Substitutions in an antibody Fv against a bacterial EIIB domain

The starting design was an antibody Fv modelled against the PTS EIIB type-1 domain of the beta-glucoside-specific PTS system EIIBCA component from Dickeya chrysanthemi. It sat across the target's strands, the adjoining loops and part of a helix.

Target sequence: MNYETLASEIRDGVGGQENIISVIHCATRLRFKLRDNTNANADALKNNPGIIMVVESGGQFQVVVGNQVADVYQALLSLDGMARFS

Starting design: VH: QVQLQQSGPRLVRPSQTLSLTCAISGDSVSKRGRVWSWIRQSPSRGLEWLGRTYFHLRFFNDYAVSVKSRITVNPDTSRNQFTLQLNSVTPEDTALYYCARDLVVGGIVKEVFAYWGQGTLVTVSS VL: QSALTQPASVSGSPGQSITISCTGTSSILGEEAEVSWYQQHPDKAPKVLLYENSKRISGVSSRFSGSKSGNTASLTISGLQAEDQADYHCSSTNEDDGFVFGGGTKLTVL

Folding the sequences together gives this model.
Amino acid sequence: MNYETLASEIRDGVGGQENIISVIHCATRLRFKLRDNTNANADALKNNPGIIMVVESGGQFQVVVGNQVADVYQALLSLDGMARFS
Amino acid sequence: QVQLQQSGPRLVRPSQTLSLTCAISGDSVSKRGRVWSWIRQSPSRGLEWLGRTYFHLRFFNDYAVSVKSRITVNPDTSRNQFTLQLNSVTPEDTALYYCARDLVVGGIVKEVFAYWGQGTLVTVSS
Amino acid sequence: QSALTQPASVSGSPGQSITISCTGTSSILGEEAEVSWYQQHPDKAPKVLLYENSKRISGVSSRFSGSKSGNTASLTISGLQAEDQADYHCSSTNEDDGFVFGGGTKLTVL
Repeated sequence: MNYETLASEIRDGVGGQENIISVIHCATRLRFKLRDNTNANADALKNNPGIIMVVESGGQFQVVVGNQVADVYQALLSLDGMARFS
Repeated sequence: QVQLQQSGPRLVRPSQTLSLTCAISGDSVSKRGRVWSWIRQSPSRGLEWLGRTYFHLRFFNDYAVSVKSRITVNPDTSRNQFTLQLNSVTPEDTALYYCARDLVVGGIVKEVFAYWGQGTLVTVSS
Repeated sequence: QSALTQPASVSGSPGQSITISCTGTSSILGEEAEVSWYQQHPDKAPKVLLYENSKRISGVSSRFSGSKSGNTASLTISGLQAEDQADYHCSSTNEDDGFVFGGGTKLTVL
């Protein structure tokens, strides 16, 4: 799996870095706090083969990526302008 | 209109496998963005979520820590159903078992159970 | 006991308002957590009333309202009616992406 490409697609799908307040991960999910969930492109995220599903829960916009979530998270933080979300 | 119809035996002996079926109408077990769960209810433990299955290119399963070593949830696309198997049961597994589907709004899963089967009381006794 | 604590029973008279509490740790009911509420009549499956703390499911009476402050969520039923006599359960997600339920509250309408 190319994690740089998937990470870039996720950043764009949640509305870009301007829409991200924070991001953490659990065992299988990236957990975003977004400025406005309606700026996310849920259809693009749901149709991405690297994304298992999209969940809104616990005040978070969650992108389920599976057991590789730590690698995807590191790739996400390595994208241009994204290191500040550590 | 999503409907969930449960079936399965009501009496299971200790150490055997509890097996229940949830048949789906008005929806599909293999549709992306649908999450299908088993939940049980007993006087001593109340409501307990047991596990779920959902489809994206293949089926995935998540199980509650308390039953993870004994549980399997099996989707069946040809019959449009999903089953619960709980191995090595004891009388503490006596409960009213429900299947359920999560709420979906605009293609986004909301983690709340909007559709429920009718319930199956399973007694584990010798 | 459940990770979410509810009173075992609550009672009220027709026309009054009652509130059912649901308390958890900050890891379960902290600031960003969302609570759902279910009504369960005898011999029936639970029926979701509210999700995301206060959002009503379509068709649920506006007499049912919800709120959350700190680690405590509340379900309020106003204008109490005989058919409101039921068990009420709160629910949230846990740290393992599973679900937890409160122990349930039996509401008696006197």

All structures here, and all gains, losses and unchanged outcomes, were estimated by computation rather than measured. Numbering is sequential along each chain. Antibody residues are marked heavy or light, and all others belong to the target.

In CDR-H3, heavy Val109 paired its backbone with target Val54 and Glu56, while heavy Lys110 and heavy Glu111 formed salt bridges with Glu56 and Arg29, respectively. Aromatic residues of CDR-H2 lay against Ile52 and Met53, with heavy His56 hydrogen bonded to the nearby target backbone. Acidic light-chain residues met Arg29, Arg31, Lys33 and the loop at Gly58 and Gly59. This design was the first baseline.

The first mutant combined light Glu34→Gln with light Asn94→Leu. The glutamate had rested against Gly58 and Gly59 and hydrogen bonded to their backbone, while the asparagine had no regular partner on the target. Predicted affinity was much higher, and both substitutions entered the baseline. The glutamine kept the hydrogen bonds and the packing on Gly58, and the leucine made no lasting contact. A neutral amide, able to donate hydrogen bonds, may suit exposed backbone better than a carboxylate, although an indirect contribution from the leucine could not be excluded.

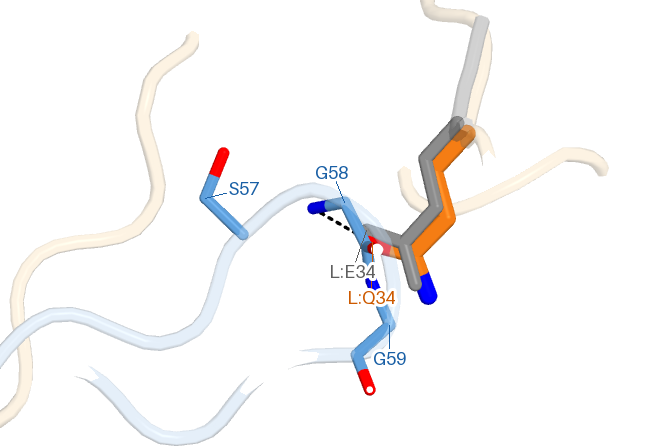
Light Glu34→Gln is shown with the old side chain in gray, the new one in orange, and target Ser57, Gly58 and Gly59 in blue. Throughout, dashed lines are the polar contacts of just the one model drawn; the text goes by what most predictions agree on, which may be fewer bonds.

Heavy Glu111→Gly replaced a side chain that bridged to Arg29, hydrogen bonded to Ser57 and packed against Val55 and Ser57. The result was a large predicted loss. Glycine only grazed Glu56 and Ser57, and heavy Lys110 stopped packing against Glu56, though light Glu95 gained a backbone hydrogen bond to Arg31. The glutamate probably anchored this end of CDR-H3 through both charge and shape.

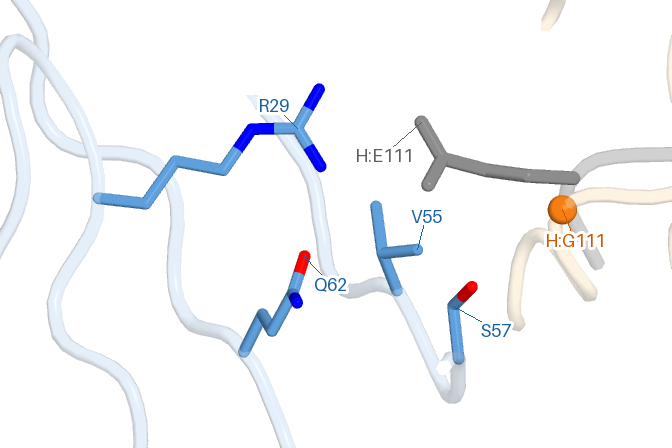
Heavy Glu111→Gly is shown with target Arg29, Val55, Ser57 and Gln62.

Heavy Gly106→Pro was paired with light Ala33→Val. The original residues had only brushed Lys46 and Gly58, respectively. Predicted binding was much weaker. Neither new residue held a contact with the target, and heavy Ile108 lost its packing against Val54. Proline may have restricted the shape of CDR-H3, or valine may have crowded CDR-L1, but the two effects were not separated.

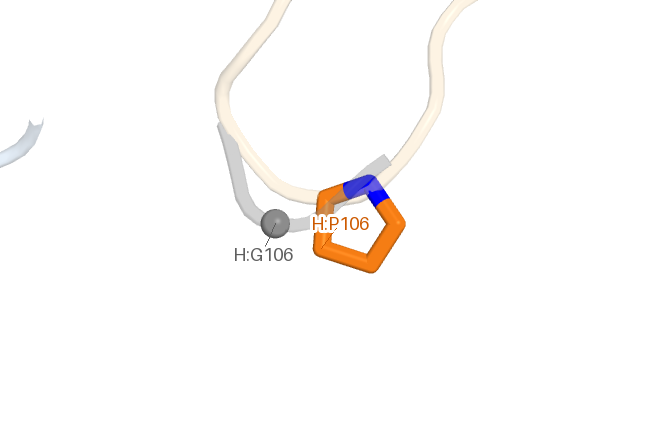
Heavy Gly106→Pro is shown with no target residue near enough to draw.

In CDR-H2, heavy Phe60→Val exchanged a ring lying against Ile52 for a small branched group. This mutant was a far poorer predicted binder. Valine made no consistent contact with the target, which suggests that hydrophobic character was useful here only if the side chain could reach Ile52.

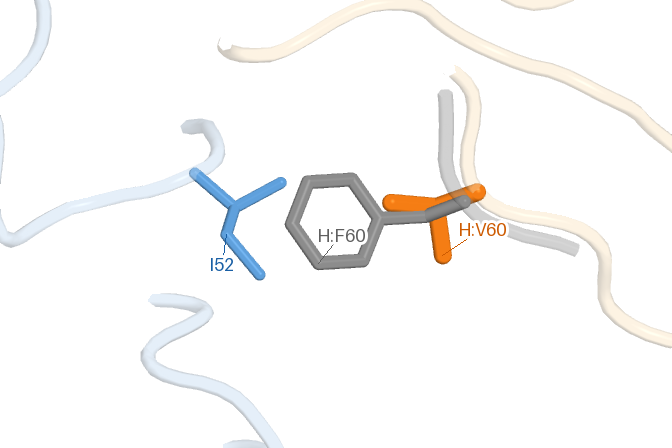
Heavy Phe60→Val appears beside target Ile52.

The next mutant carried heavy Arg32→Leu and heavy Leu57→Thr. The arginine, which met the Lys46 backbone in the starting design, hydrogen bonded to Asn47 in the baseline, and the leucine just reached Pro49. The predicted effect was negative. Both positions fell out of regular contact. Since a leucine side chain cannot hydrogen bond, the missing link to Asn47 was a plausible cause, though the threonine may have shared the cost.

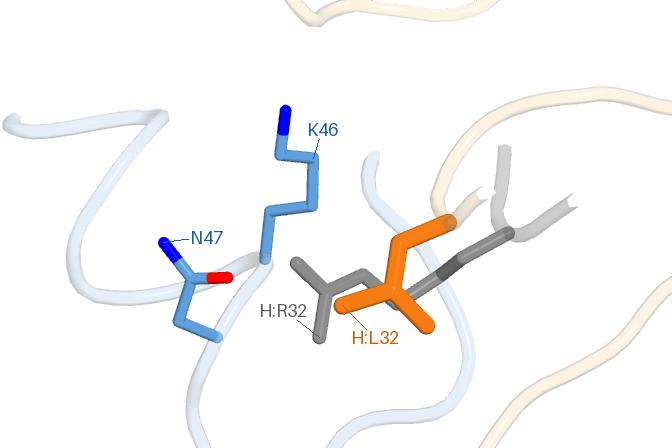
Heavy Arg32→Leu is drawn with target Lys46 and Asn47.

Heavy Tyr54→Glu and light Gln34→Leu were made together. The tyrosine had covered Ile52 and Met53, and the glutamine had hydrogen bonded to the backbone of Gly58 and Gly59. Predicted affinity was much lower. The antibody could not be placed reliably on the target, so no new contacts could be read. Putting a charge against a hydrophobic patch and removing an amide from exposed backbone could each have been costly.

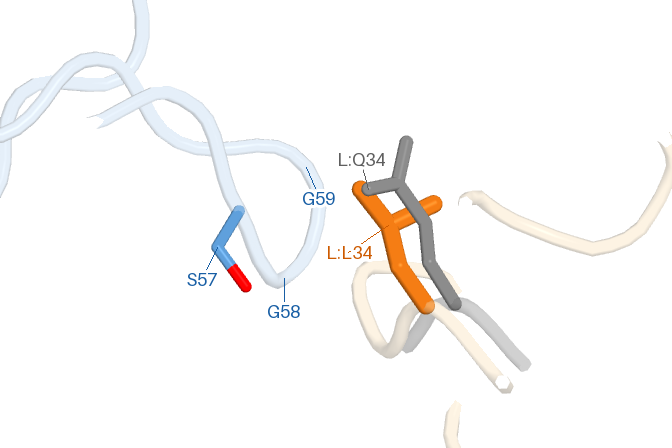
Light Gln34→Leu is shown with target Ser57, Gly58 and Gly59.

Light Glu32→Tyr altered a CDR-L1 residue that packed against Lys33, formed a salt bridge with it and shared a backbone hydrogen bond with Gly59. Predicted binding was weaker. Tyrosine preserved the packing and the backbone bond but could not form the salt bridge. The negative charge therefore seemed to be what mattered opposite this lysine.

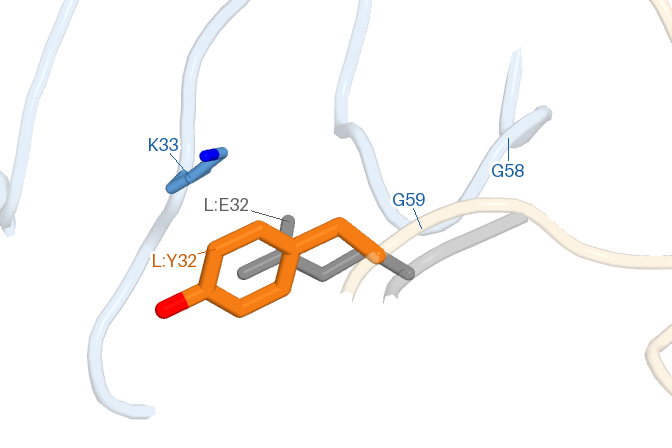
Light Glu32→Tyr appears with target Lys33, Gly58 and Gly59.

Heavy Val109→Phe enlarged the residue that paired with the backbone of Val54 and Glu56 and leaned on Val55. A predicted loss followed. Phenylalanine retained those contacts and also reached Met53, but heavy Val35 lost its own packing against that methionine. The ring apparently displaced a neighbour, a reminder that a new contact can come at the expense of an existing one.

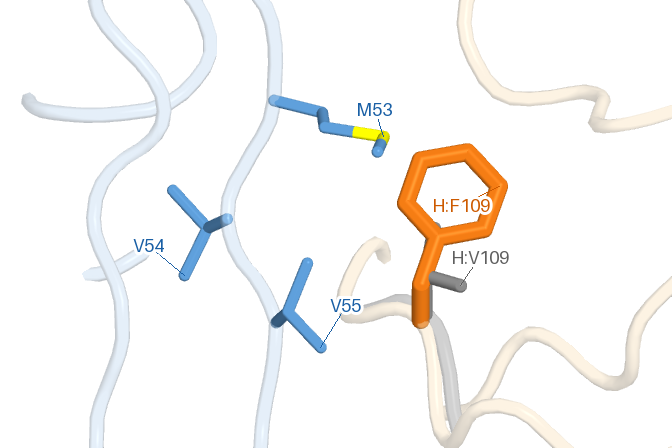
Heavy Val109→Phe is drawn with target Met53, Val54 and Val55.

One position earlier, heavy Ile108→Phe changed a side chain nestled between Ala42 on the helix and Val54, Val55 and Glu56 on the strand. The predicted effect was strongly negative. No dependable arrangement of the complex emerged. The space between helix and strand was probably too tight for a rigid aromatic ring.

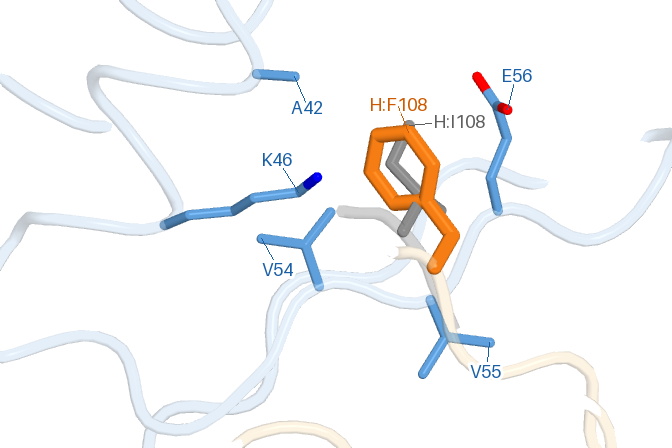
Heavy Ile108→Phe is shown among target Ala42, Lys46, Val54, Val55 and Glu56.

Heavy Arg52→Trp and heavy Lys110→Asn replaced two positive charges. The arginine had sat near the similarly charged Arg29, whereas the lysine had packed against Glu56 and formed a salt bridge with it. The mutant was a much poorer predicted binder, and its position on the target was uncertain. Any relief of repulsion may have been outweighed by the bulk of tryptophan, the removal of the salt bridge, or both.

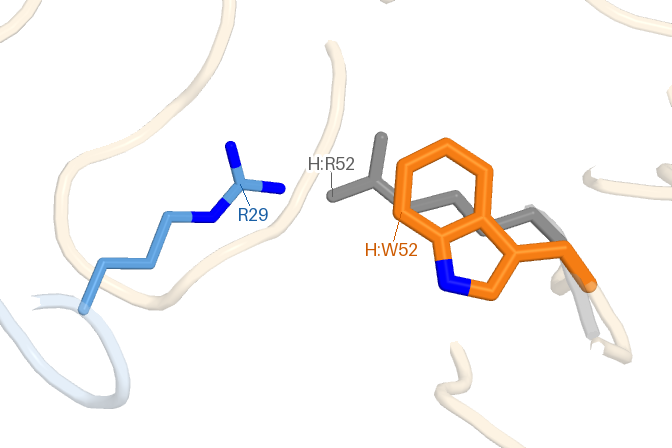
Heavy Arg52→Trp appears beside target Arg29.

Light Gln34→Glu, a return to the starting residue, came with light Glu95→Pro. The glutamine had bonded to the backbone of Gly58 and Gly59, and light Glu95 had only skimmed Arg31. Predicted affinity was lower. The restored glutamate packed against both glycines but hydrogen bonded only to Gly58, while the proline's backbone bonded to Arg31. This was consistent with a preference for an amide at the glycine loop, but again a second substitution prevented a clean comparison.

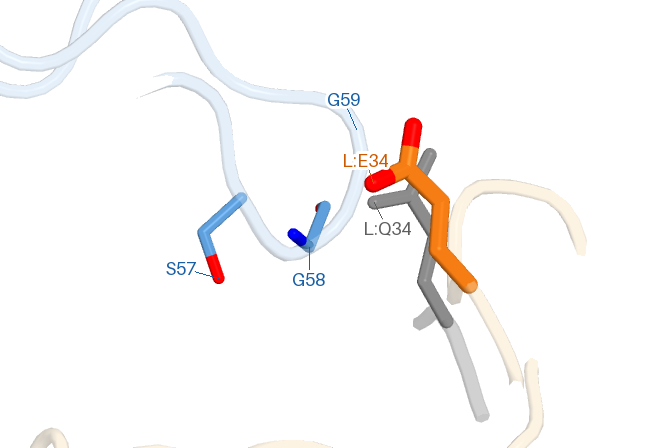
Light Gln34→Glu is drawn with target Ser57, Gly58 and Gly59.

Another mutant joined heavy Leu57→Arg to heavy Glu111→Asp. The leucine had made glancing contact with Pro49, and the glutamate had engaged Arg29, Val55 and Ser57. The predicted loss was large. Arginine hydrogen bonded to the Pro49 backbone, and light Glu95 gained its backbone bond to Arg31. Aspartate kept the salt bridge and the Ser57 contacts but no longer packed against Val55. The shorter acid may have fitted less well, or the arginine may have carried a cost of its own. The contacts did not fully explain so large a change.

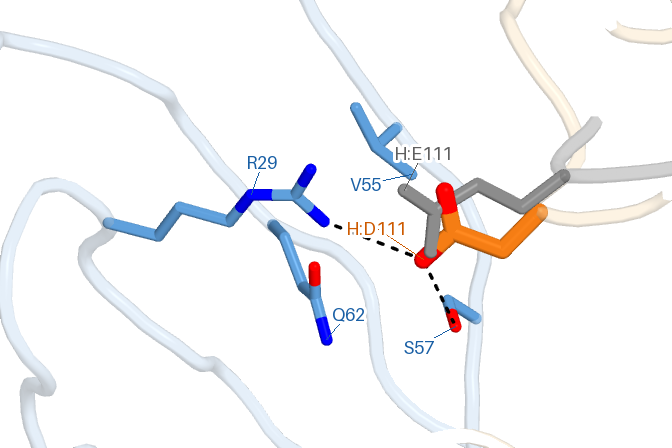
Heavy Glu111→Asp is shown with target Arg29, Val55, Ser57 and Gln62.

Heavy Phe55→Tyr added a hydroxyl to a CDR-H2 ring that had no persistent contact with the target. Predicted affinity was essentially unchanged, and the baseline was kept. Tyrosine made no such contact either, which probably explains why it was tolerated.

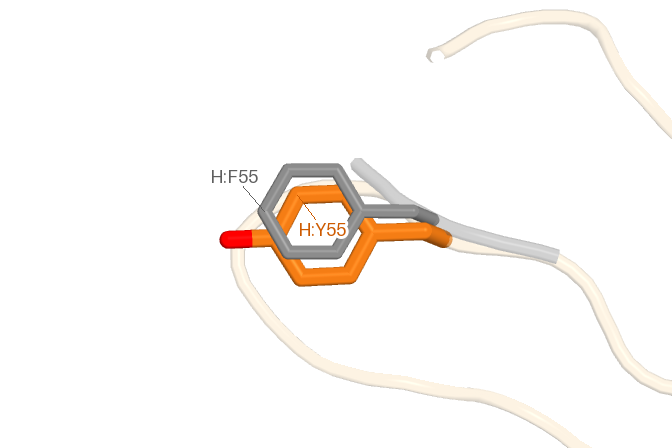
Heavy Phe55→Tyr is shown with no target residue within drawing range.

Heavy Arg32→Tyr was then combined with heavy Tyr54→Phe. The old residues had supplied, respectively, the hydrogen bond to Asn47 and packing against Ile52 and Met53. Predicted binding was far weaker. The new tyrosine lay against Lys46 without bonding to Asn47, and phenylalanine preserved the hydrophobic contacts. Nearby, heavy His56 lost both its hydrogen bond and its packing at Pro49. Either substitution may have shifted this edge of the interface.

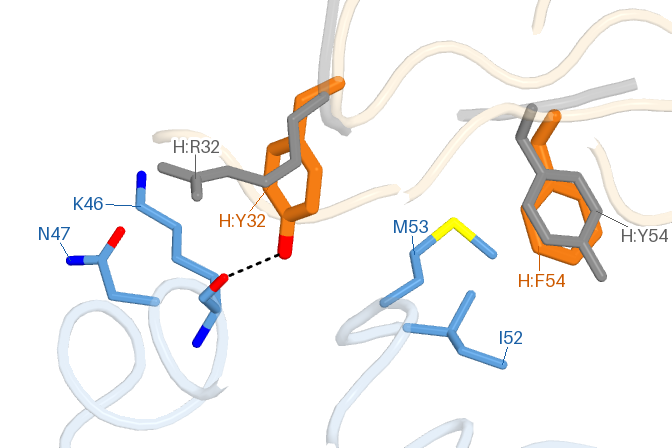
Heavy Arg32→Tyr and heavy Tyr54→Phe appear with target Lys46, Asn47, Ile52 and Met53.

Heavy Gly107→Thr put a side chain at a CDR-H3 position that had only grazed Lys46. The predicted effect was about neutral, and the substitution was not retained. Threonine packed against Lys46, and the backbone bond from light Glu95 to Arg31 appeared again. The added contact may have been offset by the cost of fitting a branched, polar group against the helix.

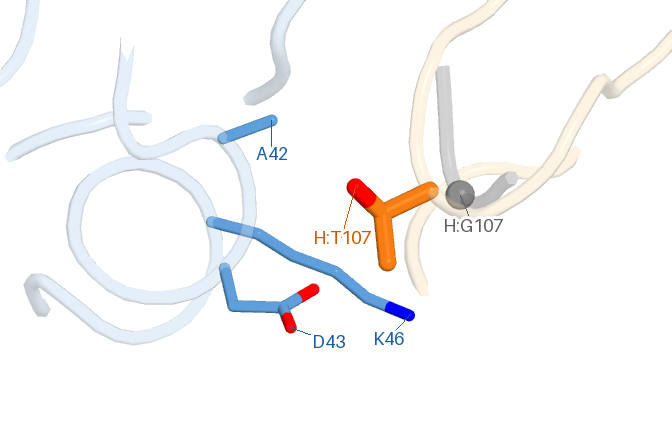
Heavy Gly107→Thr is drawn with target Ala42, Asp43 and Lys46.

Light Glu32→Asp shortened the acid that packed against Lys33, paired with its charge and bonded through the backbone to Gly59. Predicted binding was stronger, and this mutant became the baseline. Aspartate kept only the salt bridge, while light Glu95 gained its bond to Arg31. That bond had also appeared in poorer predicted binders, so it was unlikely to be the whole explanation. Together with the tyrosine result, this suggested that charge mattered more than packing here, and that the shorter acid presented it more favorably.

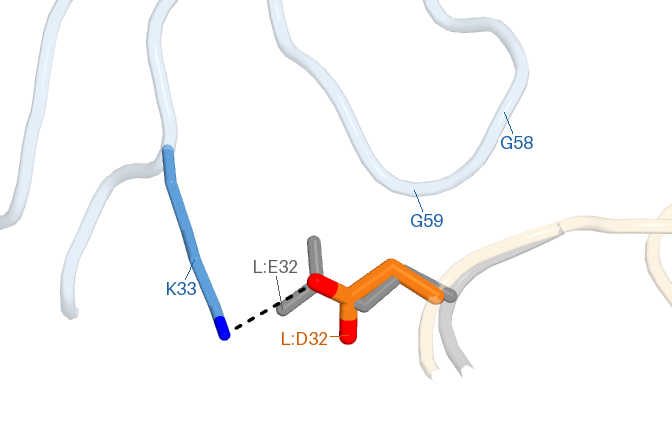
Light Glu32→Asp is shown with target Lys33, Gly58 and Gly59.

On that baseline, heavy Gly107→Ala added a methyl group where glycine had brushed Lys46. There was a predicted gain, and the substitution was carried forward. Alanine packed against Ala42, Asp43 and Lys46, although heavy Ile108 gave up its contact with Val54. A methyl group probably filled a shallow space on the helix without the bulk or polarity of threonine.

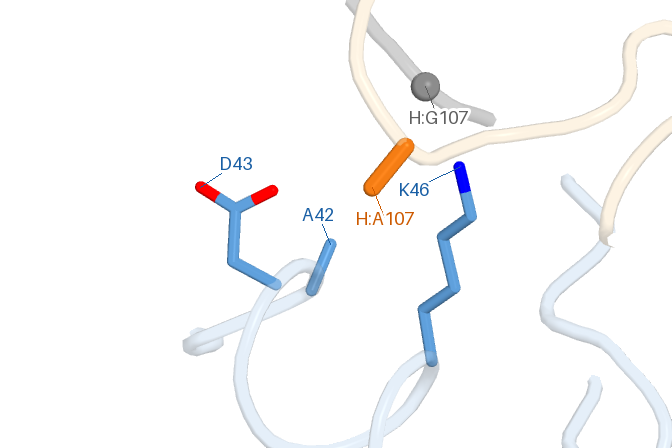
Heavy Gly107→Ala appears with target Ala42, Asp43 and Lys46.

Heavy Ile108→Tyr replaced the isoleucine, which now lay against Ala42, Val55 and Glu56. Predicted affinity was far lower, and the baseline stood. As with phenylalanine, the complex had no trustworthy modelled arrangement. Two rings with the same outcome supported the inference that this site had little room for an aromatic group.

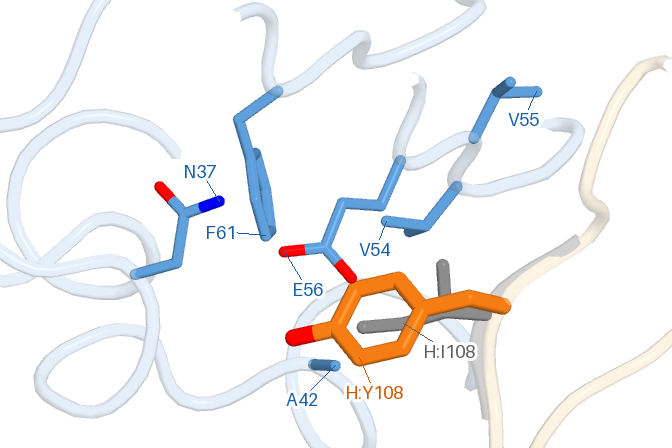
Heavy Ile108→Tyr is shown among target Asn37, Ala42, Val54, Val55, Glu56 and Phe61.

The best design overall carried light Glu34→Gln, light Asn94→Leu, light Glu32→Asp and heavy Gly107→Ala. It was a much better predicted binder than the starting design, and its interface was modelled with confidence.

Final design: VH: QVQLQQSGPRLVRPSQTLSLTCAISGDSVSKRGRVWSWIRQSPSRGLEWLGRTYFHLRFFNDYAVSVKSRITVNPDTSRNQFTLQLNSVTPEDTALYYCARDLVVGAIVKEVFAYWGQGTLVTVSS VL: QSALTQPASVSGSPGQSITISCTGTSSILGEDAQVSWYQQHPDKAPKVLLYENSKRISGVSSRFSGSKSGNTASLTISGLQAEDQADYHCSSTLEDDGFVFGGGTKLTVL

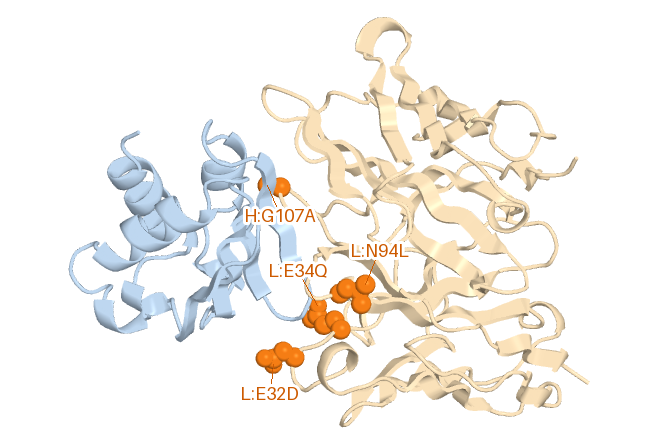
The whole final complex is shown with the target in pale blue, the antibody in pale orange and the side chains that differ from the start as orange spheres.

For this target, the predictions favored a closely fitted CDR-H3 along the strand from Val54 to Ser57. That meant a small alanine at heavy 107 against the helix, branched aliphatic side chains at heavy 108 and 109, and glutamate at heavy 111 reaching Arg29, Val55 and Ser57. Beside it, they favored an aromatic ring at heavy 60 over Ile52 and a short acid at light 32 opposite Lys33.

Support for tyrosine at heavy 54, arginine at heavy 32, lysine at heavy 110 and glutamine at light 34 was less direct, because it came from double mutants. Heavy His56 near Pro49 and light Asp97, bridging to Arg29 and Arg31, also formed part of the interface but were never varied. The predictions argued against rings at heavy 108 or 109, against trimming heavy 60 or 111, and against giving up salt bridges. They favored small adjustments of length and polarity that left the backbone pairing and complementary charges in place.